# Nanobody variants against an Actinomycetes SnoaL-like domain protein

Target sequence: MTLDPDAVVRRLQECFNTRQFDQADELHTPNFFSHALGTTGFDAGKSVWRSLVTQFPDIRVVAEDVLVDRDRVAVRSSVEGLPVADGGPSPMMIEIFRIDNGRIAENWAVGTGLPYSAETL

Starting nanobody: QVQLVESGGGMVQPGGSLRLSCAASGFTLQYYDMSWVRRAPGKGPEWVSTIRANDGSINYADSVKGRFTISRDNAKNTLYLQMNSLKPEDTALYYCAAKLPQFGIYHWGQGTQVTVSS

Predicted complex (target, then binder):
């Protein structure tokens, strides 16, 4: 059964949030390309996910806006479980996914992450 | 445990050279934008150099171009900064920083001190 484009992306976030990292493999095409990492295949992204959860055990992503245009999905998400400085911006990320026959074929991503403070250096 | 550990700092006379290392553990350095950032006494942080994850492109601050060289050894999970023709204004605590572009999350080391004086 082929998921709608937005359903695929929501399932990906569910896999991250529930730490079902290996289950996310099937959500990607074999030649999936990450523009943020410059990598082919999901193994690099999965390795990044494992590192993040080790450092921030409560990290979660929550979709705030999901926009679909044909085979493209754009998602603005808030990121929970990160230390946030008083008065700093709330963590968020924006992702664009290209979906091919019910699987993620490409993605682009940028996030605000942890607020940078000169005092932490 | 995610960790960045800088080493190779020390005292050196003007015109000398040092090579800094930054050993990463708990994550794959190759997938991160890696930077050197320095903080001189009484000043805020100053970006020195970056090598990008996605295409390996390298950029330097104007103040260090031609004197410093950033590199990485992915097999050793280690970032380097070769510093030549050192000047007193290069005196600073040098930090290694890793930025995960997708999440915008930084990992920081504790820094290694470089002191350039007669």

The site on this SnoaL-like domain-containing protein centered on a hydrophobic pocket lined by Phe16, Leu52, Ile59 and Met93. The nanobody's CDR3 reached into it and paired with the target backbone at Gly111 and Gly113, while CDR1 and CDR2 lay along the target's His35–Thr39 loop. Numbering is sequential along each chain, with no antibody scheme.

All structures and binding effects here were computed, not measured. Each variant was compared with its parent sequence, the best nanobody up to that point.

## The pocket and its neighboring loop

Y32F/F103I changed Tyr32, which grazed target Ser51, and Phe103, which occupied the pocket. Computed binding fell sharply, and no reliable pose emerged. Isoleucine probably filled the pocket less well than an aromatic ring, although the loss of Tyr32's hydroxyl may also have mattered.

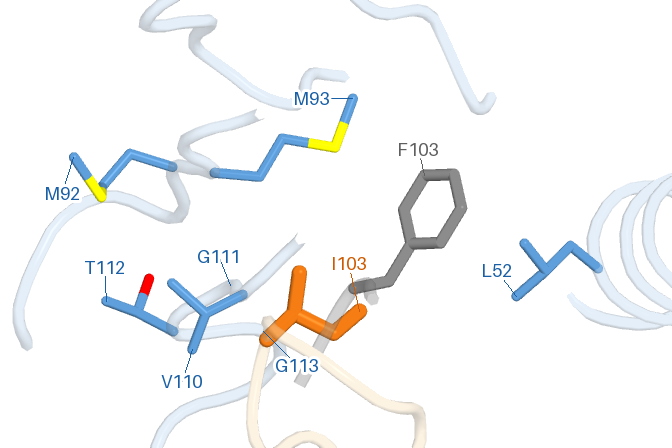
F103I overlaid on the parent pose near target Leu52 and Met93, with the old side chain gray, the new one orange and target residues blue. The close-ups each come from a single predicted structure, whose polar contacts are dashed; only those that persist from model to model count as bonds in the text.

Q30R/N54S replaced Gln30 in CDR1, which had no lasting contact, and Asn54 in CDR2, which rested against target Ala36. Predicted affinity was higher, and this became the parent sequence. Arg30 hydrogen-bonded to the backbone of target Leu37 and Gly38, while Ser54 only skimmed that loop. Arginine's reach and hydrogen-bond donors plausibly helped, but neither substitution was tested alone.

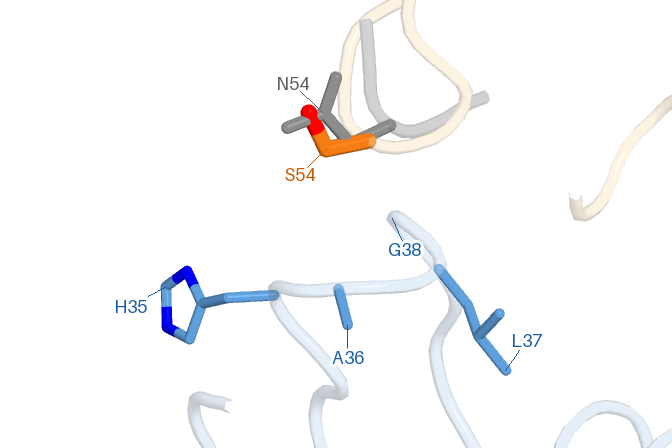
N54S beside target His35, Ala36, Leu37 and Gly38.

S54Y/G104L enlarged the lightly engaged Ser54 along with Gly104, whose backbone bonded to target Gly113 and Leu114. The variant was a far poorer predicted binder and could not be placed with confidence. Close backbone pairing may leave no room for leucine, or tyrosine may have crowded the target loop.

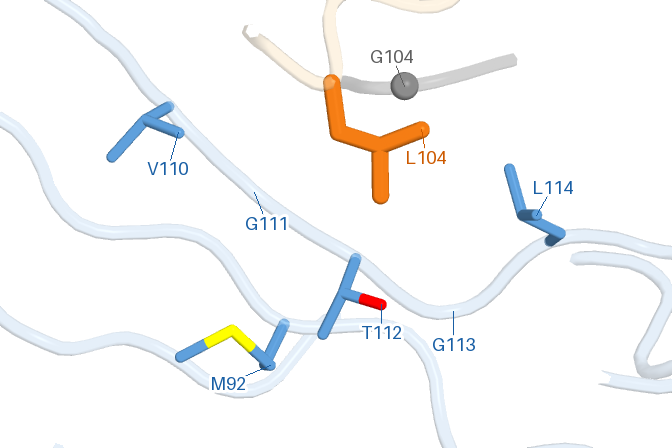
G104L near target Thr112, Gly113 and Leu114.

## The pocket rim

I105W altered the CDR3 residue nestled against target Phe56, Leu82 and Leu114. It was predicted to destabilize the complex severely, leaving no dependable pose. The indole was probably too bulky for this hydrophobic patch.

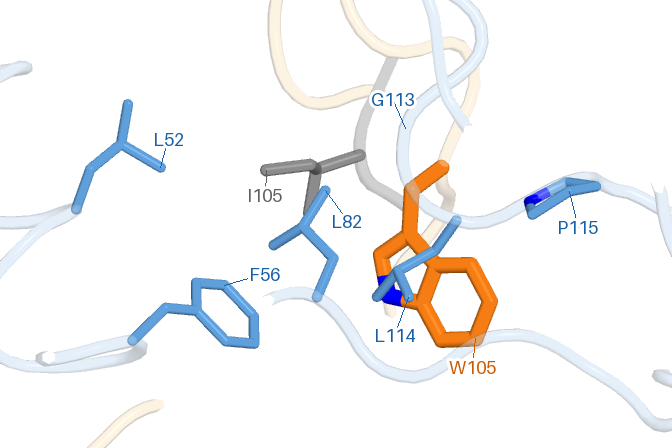
I105W overlaid on the parent pose among target Phe56, Leu82 and Leu114.

L100F/I105L changed that same isoleucine together with Leu100, which lay against target Val48 and Leu52. Computed binding went down. Leu105 kept the isoleucine's partners, but Phe100 traded target Val48 for Gln55, and the nanobody's Pro101 lost its backbone bond to target Gly111. The larger ring may have displaced CDR3, at a cost that new packing elsewhere did not repay.

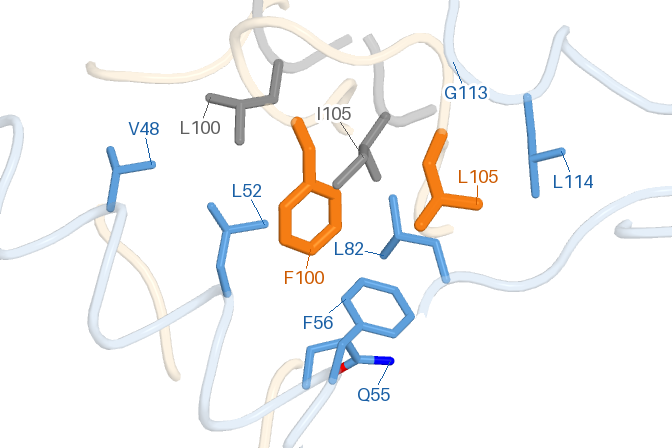
L100F/I105L with target Val48, Leu52, Gln55, Phe56 and Leu82.

## The CDR1 edge and the CDR3 core

R30G removed the side chain bonded to the backbone of target Leu37 and Gly38. Predicted affinity was much lower, with no trustworthy pose. Losing those bonds likely contributed, but the starting design had docked without them, so glycine may also have loosened CDR1.

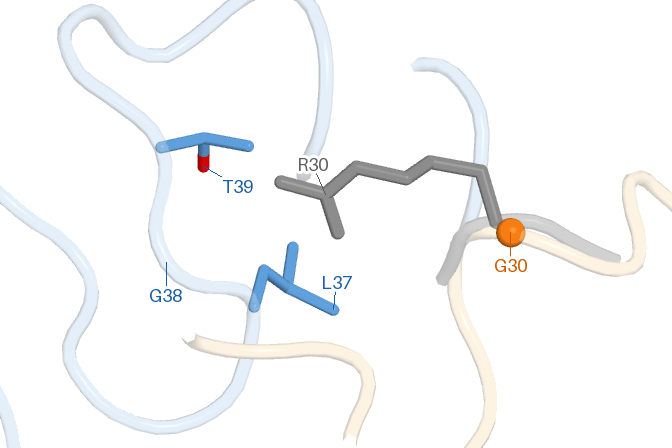
R30G overlaid on the parent pose by target Leu37, Gly38 and Thr39.

P101M/F103W replaced Pro101, backbone-paired with target Gly111, and the pocket residue Phe103. The pair was predicted to stabilize the complex and was carried forward. Met101 kept the backbone bond and added packing against target Val110, while Trp103 extended its pocket contacts to target Val61 and Val79. From this variant alone, either substitution could have been responsible.

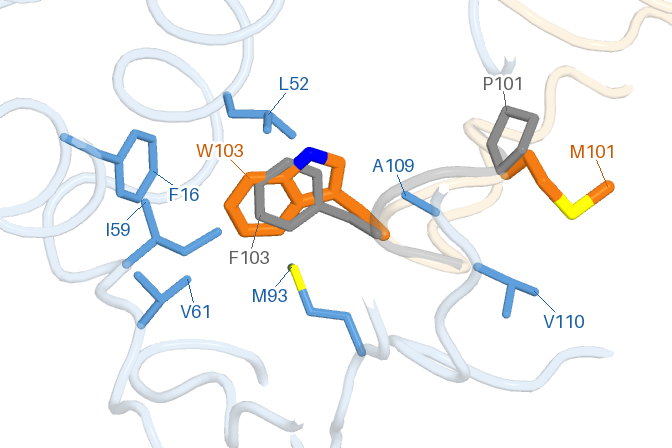
P101M/F103W with target Phe16, Leu52, Val61, Met93 and Val110.

T28R put a long, charged side chain where Thr28 in CDR1 had only brushed target Ser47. This variant was expected to be a much weaker binder, and its placement was uncertain. Such a faint original contact did not explain the loss.

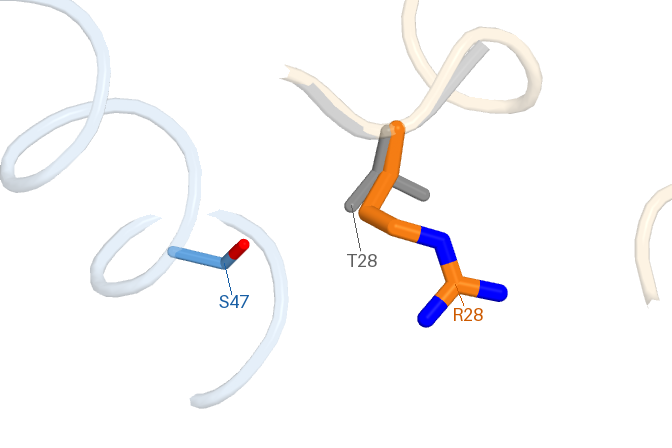
T28R overlaid on the parent pose next to target Ser47.

R30A/A53K shortened Arg30, bonded to target Leu37 and Gly38, and lengthened Ala53, which sat at the fringe of the same loop. Computed binding dropped steeply, and no convincing pose remained. Alanine cannot make arginine's side-chain bonds, and lysine may have fitted poorly beside the loop.

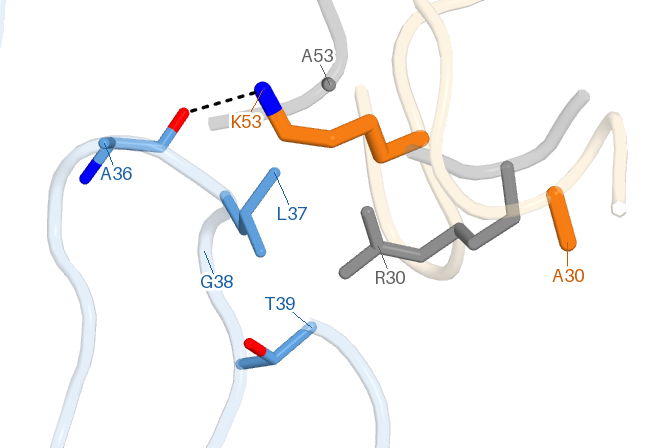
R30A/A53K along target Ala36, Leu37, Gly38 and Thr39.

R30E/Y32D placed acids at the loop-binding Arg30 and at Tyr32, which had no persistent contact in this parent. Predicted affinity was far lower, with the pose unresolved. A carboxylate cannot donate hydrogen bonds to backbone carbonyls, a likely problem for Glu30, while the part played by Asp32 was unclear.

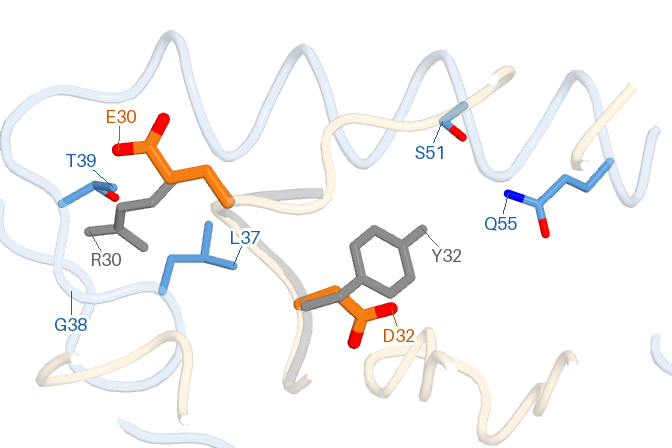
R30E/Y32D overlaid on the parent pose near target Leu37, Gly38, Ser51 and Gln55.

W103F restored phenylalanine in the pocket, where tryptophan had reached target Val61 and Val79. Computed binding was essentially unchanged, and the parent sequence kept Trp103. Phe103 retained every partner except Val61. Either ring therefore seemed adequate, suggesting that the earlier gain came mainly from P101M.

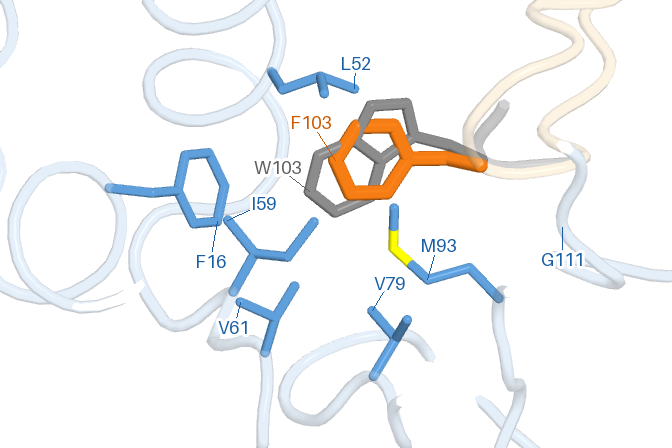
W103F among target Phe16, Leu52, Ile59, Val61, Val79 and Met93.

R30D/Y31K changed Arg30, with its bonds to the target loop, and Tyr31, which lay across target Leu37, Thr39, Ala44 and Val48. The result was a much poorer predicted binder without a reliable pose. Aspartate probably could not replace arginine's bonds, and lysine was likely a poor match for the largely nonpolar surface beneath the ring.

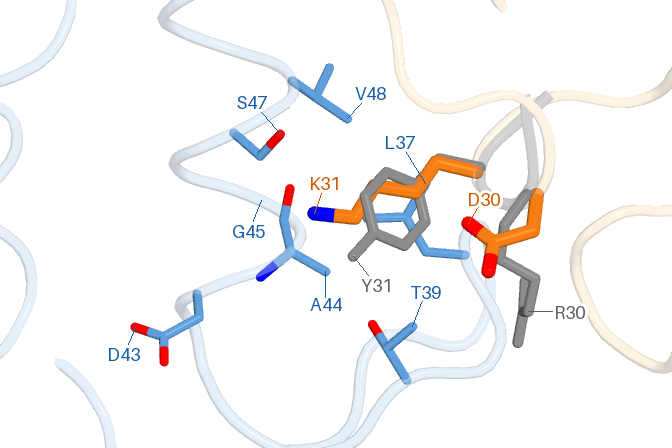
R30D/Y31K overlaid on the parent pose by target Leu37, Thr39, Ala44 and Val48.

## The backbone pairing and its flanks

M101V shortened the residue that touched target Val110 and paired with target Gly111. Computed binding went up, making this the parent sequence. Val101 kept the backbone bond but gave up the Val110 contact, so added packing was not the explanation. Beta-branched valine may favor an extended backbone more than methionine does, with proline the least suited to strand pairing.

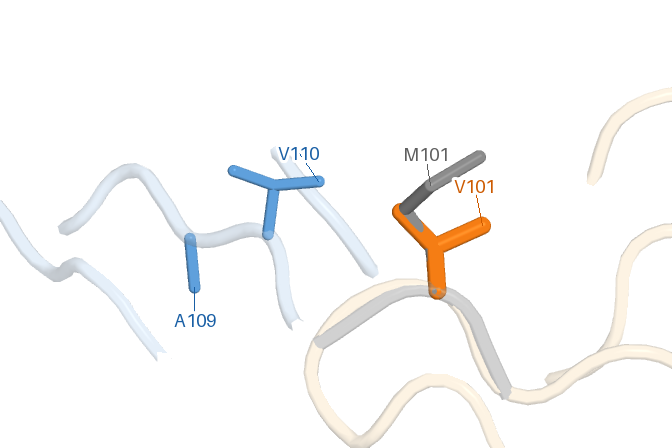
M101V beside target Ala109 and Val110.

Y32E/L100I replaced Tyr32, now grazing target Gln55, and Leu100, seated on target Val48 and Leu52. Together they were predicted to destabilize the complex greatly. Both new residues made only glancing contact around target Leu37, and the nanobody's Gly26 lost its bond to target Ser51. Either the altered branching or the new charge could have unseated this side from the target helix.

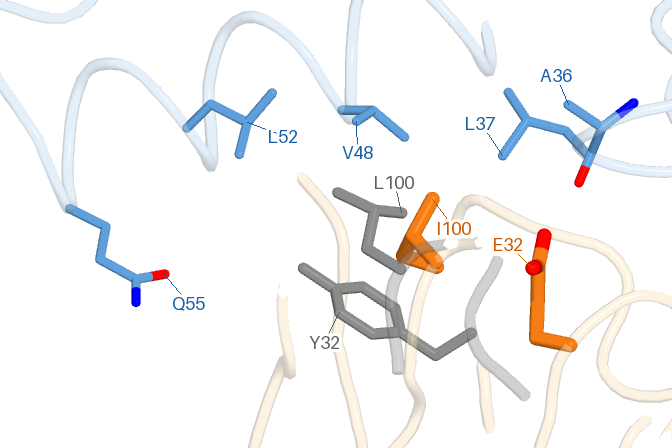
Y32E/L100I with target Ala36, Leu37, Val48, Leu52 and Gln55.

A53Y/G104N added bulk at Ala53, on the fringe of target Ala36–Gly38, and at Gly104, backbone-paired with target Leu114. Predicted affinity was far lower. Tyr53 and Asn104 bonded to the backbone of target Ala36 and Thr112, respectively, but the Leu114 pairing vanished, as did the bonds made by the nanobody's Gly26 and Arg30. The new contacts apparently came at the price of shifting the binder.

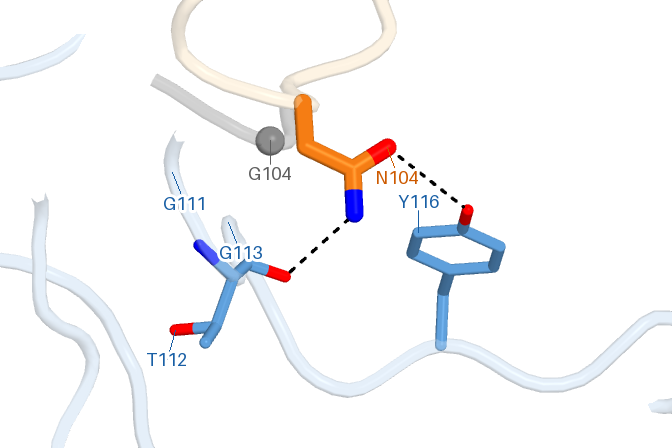
G104N near target Gly111, Thr112, Gly113 and Tyr116.

W103F/I105L changed the pocket tryptophan and Ile105, which touched target Phe56 and Leu82. This variant was expected to be a far weaker binder. Phe103 made no lasting contact, Leu105 met only target Leu114, and hydrogen bonds to target Glu95, Leu114 and Gln55 were lost. Each substitution had preserved most local contacts in earlier variants, so tolerance may depend on the neighboring residues.

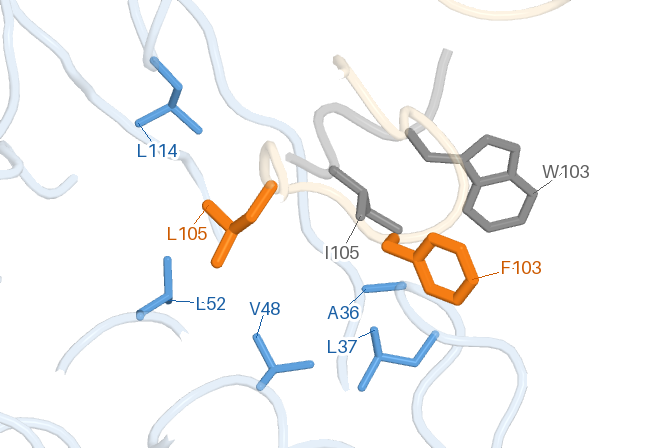
W103F/I105L near target Leu37, Val48, Leu52 and Leu114, with the parent overlaid on the variant's pose.

## What the site asks of a binder

The best design carried Q30R/N54S/P101V/F103W relative to the start. It was a far better predicted binder, with a confidently modelled interface.

Final sequence: QVQLVESGGGMVQPGGSLRLSCAASGFTLRYYDMSWVRRAPGKGPEWVSTIRASDGSINYADSVKGRFTISRDNAKNTLYLQMNSLKPEDTALYYCAAKLVQWGIYHWGQGTQVTVSS

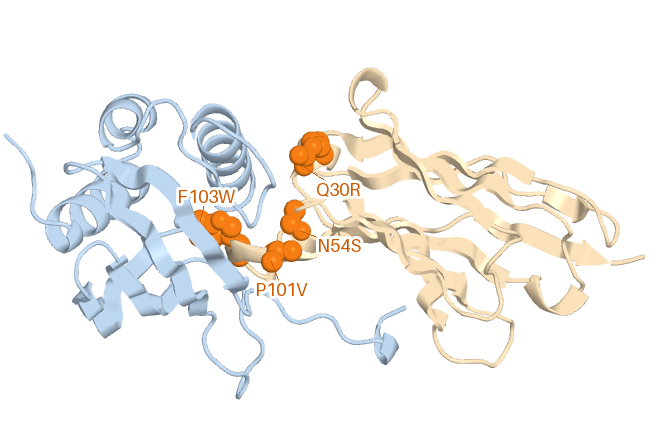
The final complex, with the target pale blue, the nanobody pale orange and side chains that differ from the start as orange spheres.

The predictions favored a CDR3 that paired with the target's Gly111–Leu114 backbone and placed an aromatic ring in the pocket from position 103. Tryptophan and phenylalanine performed alike there when compared directly. Valine was the best residue tried at 101, and the preferred designs kept Leu100, Gly104 and Ile105. In CDR1, the predictions favored Arg30 as a hydrogen-bond donor to the target loop, with Tyr31 covering the adjacent nonpolar surface. The nanobody's Gln102 bonded to target Glu95, and its framework Trp108 lay against target Tyr116 and Leu121, though neither position was varied.

The clearest substitutions to avoid were R30G, T28R and I105W, each of which sharply lowered predicted affinity alone. Paired substitutions also argued, less directly, against acids at nanobody positions 30 and 32, lysine at 31, larger side chains at 53 and 104, isoleucine at 103, and reshaping Leu100 or Ile105.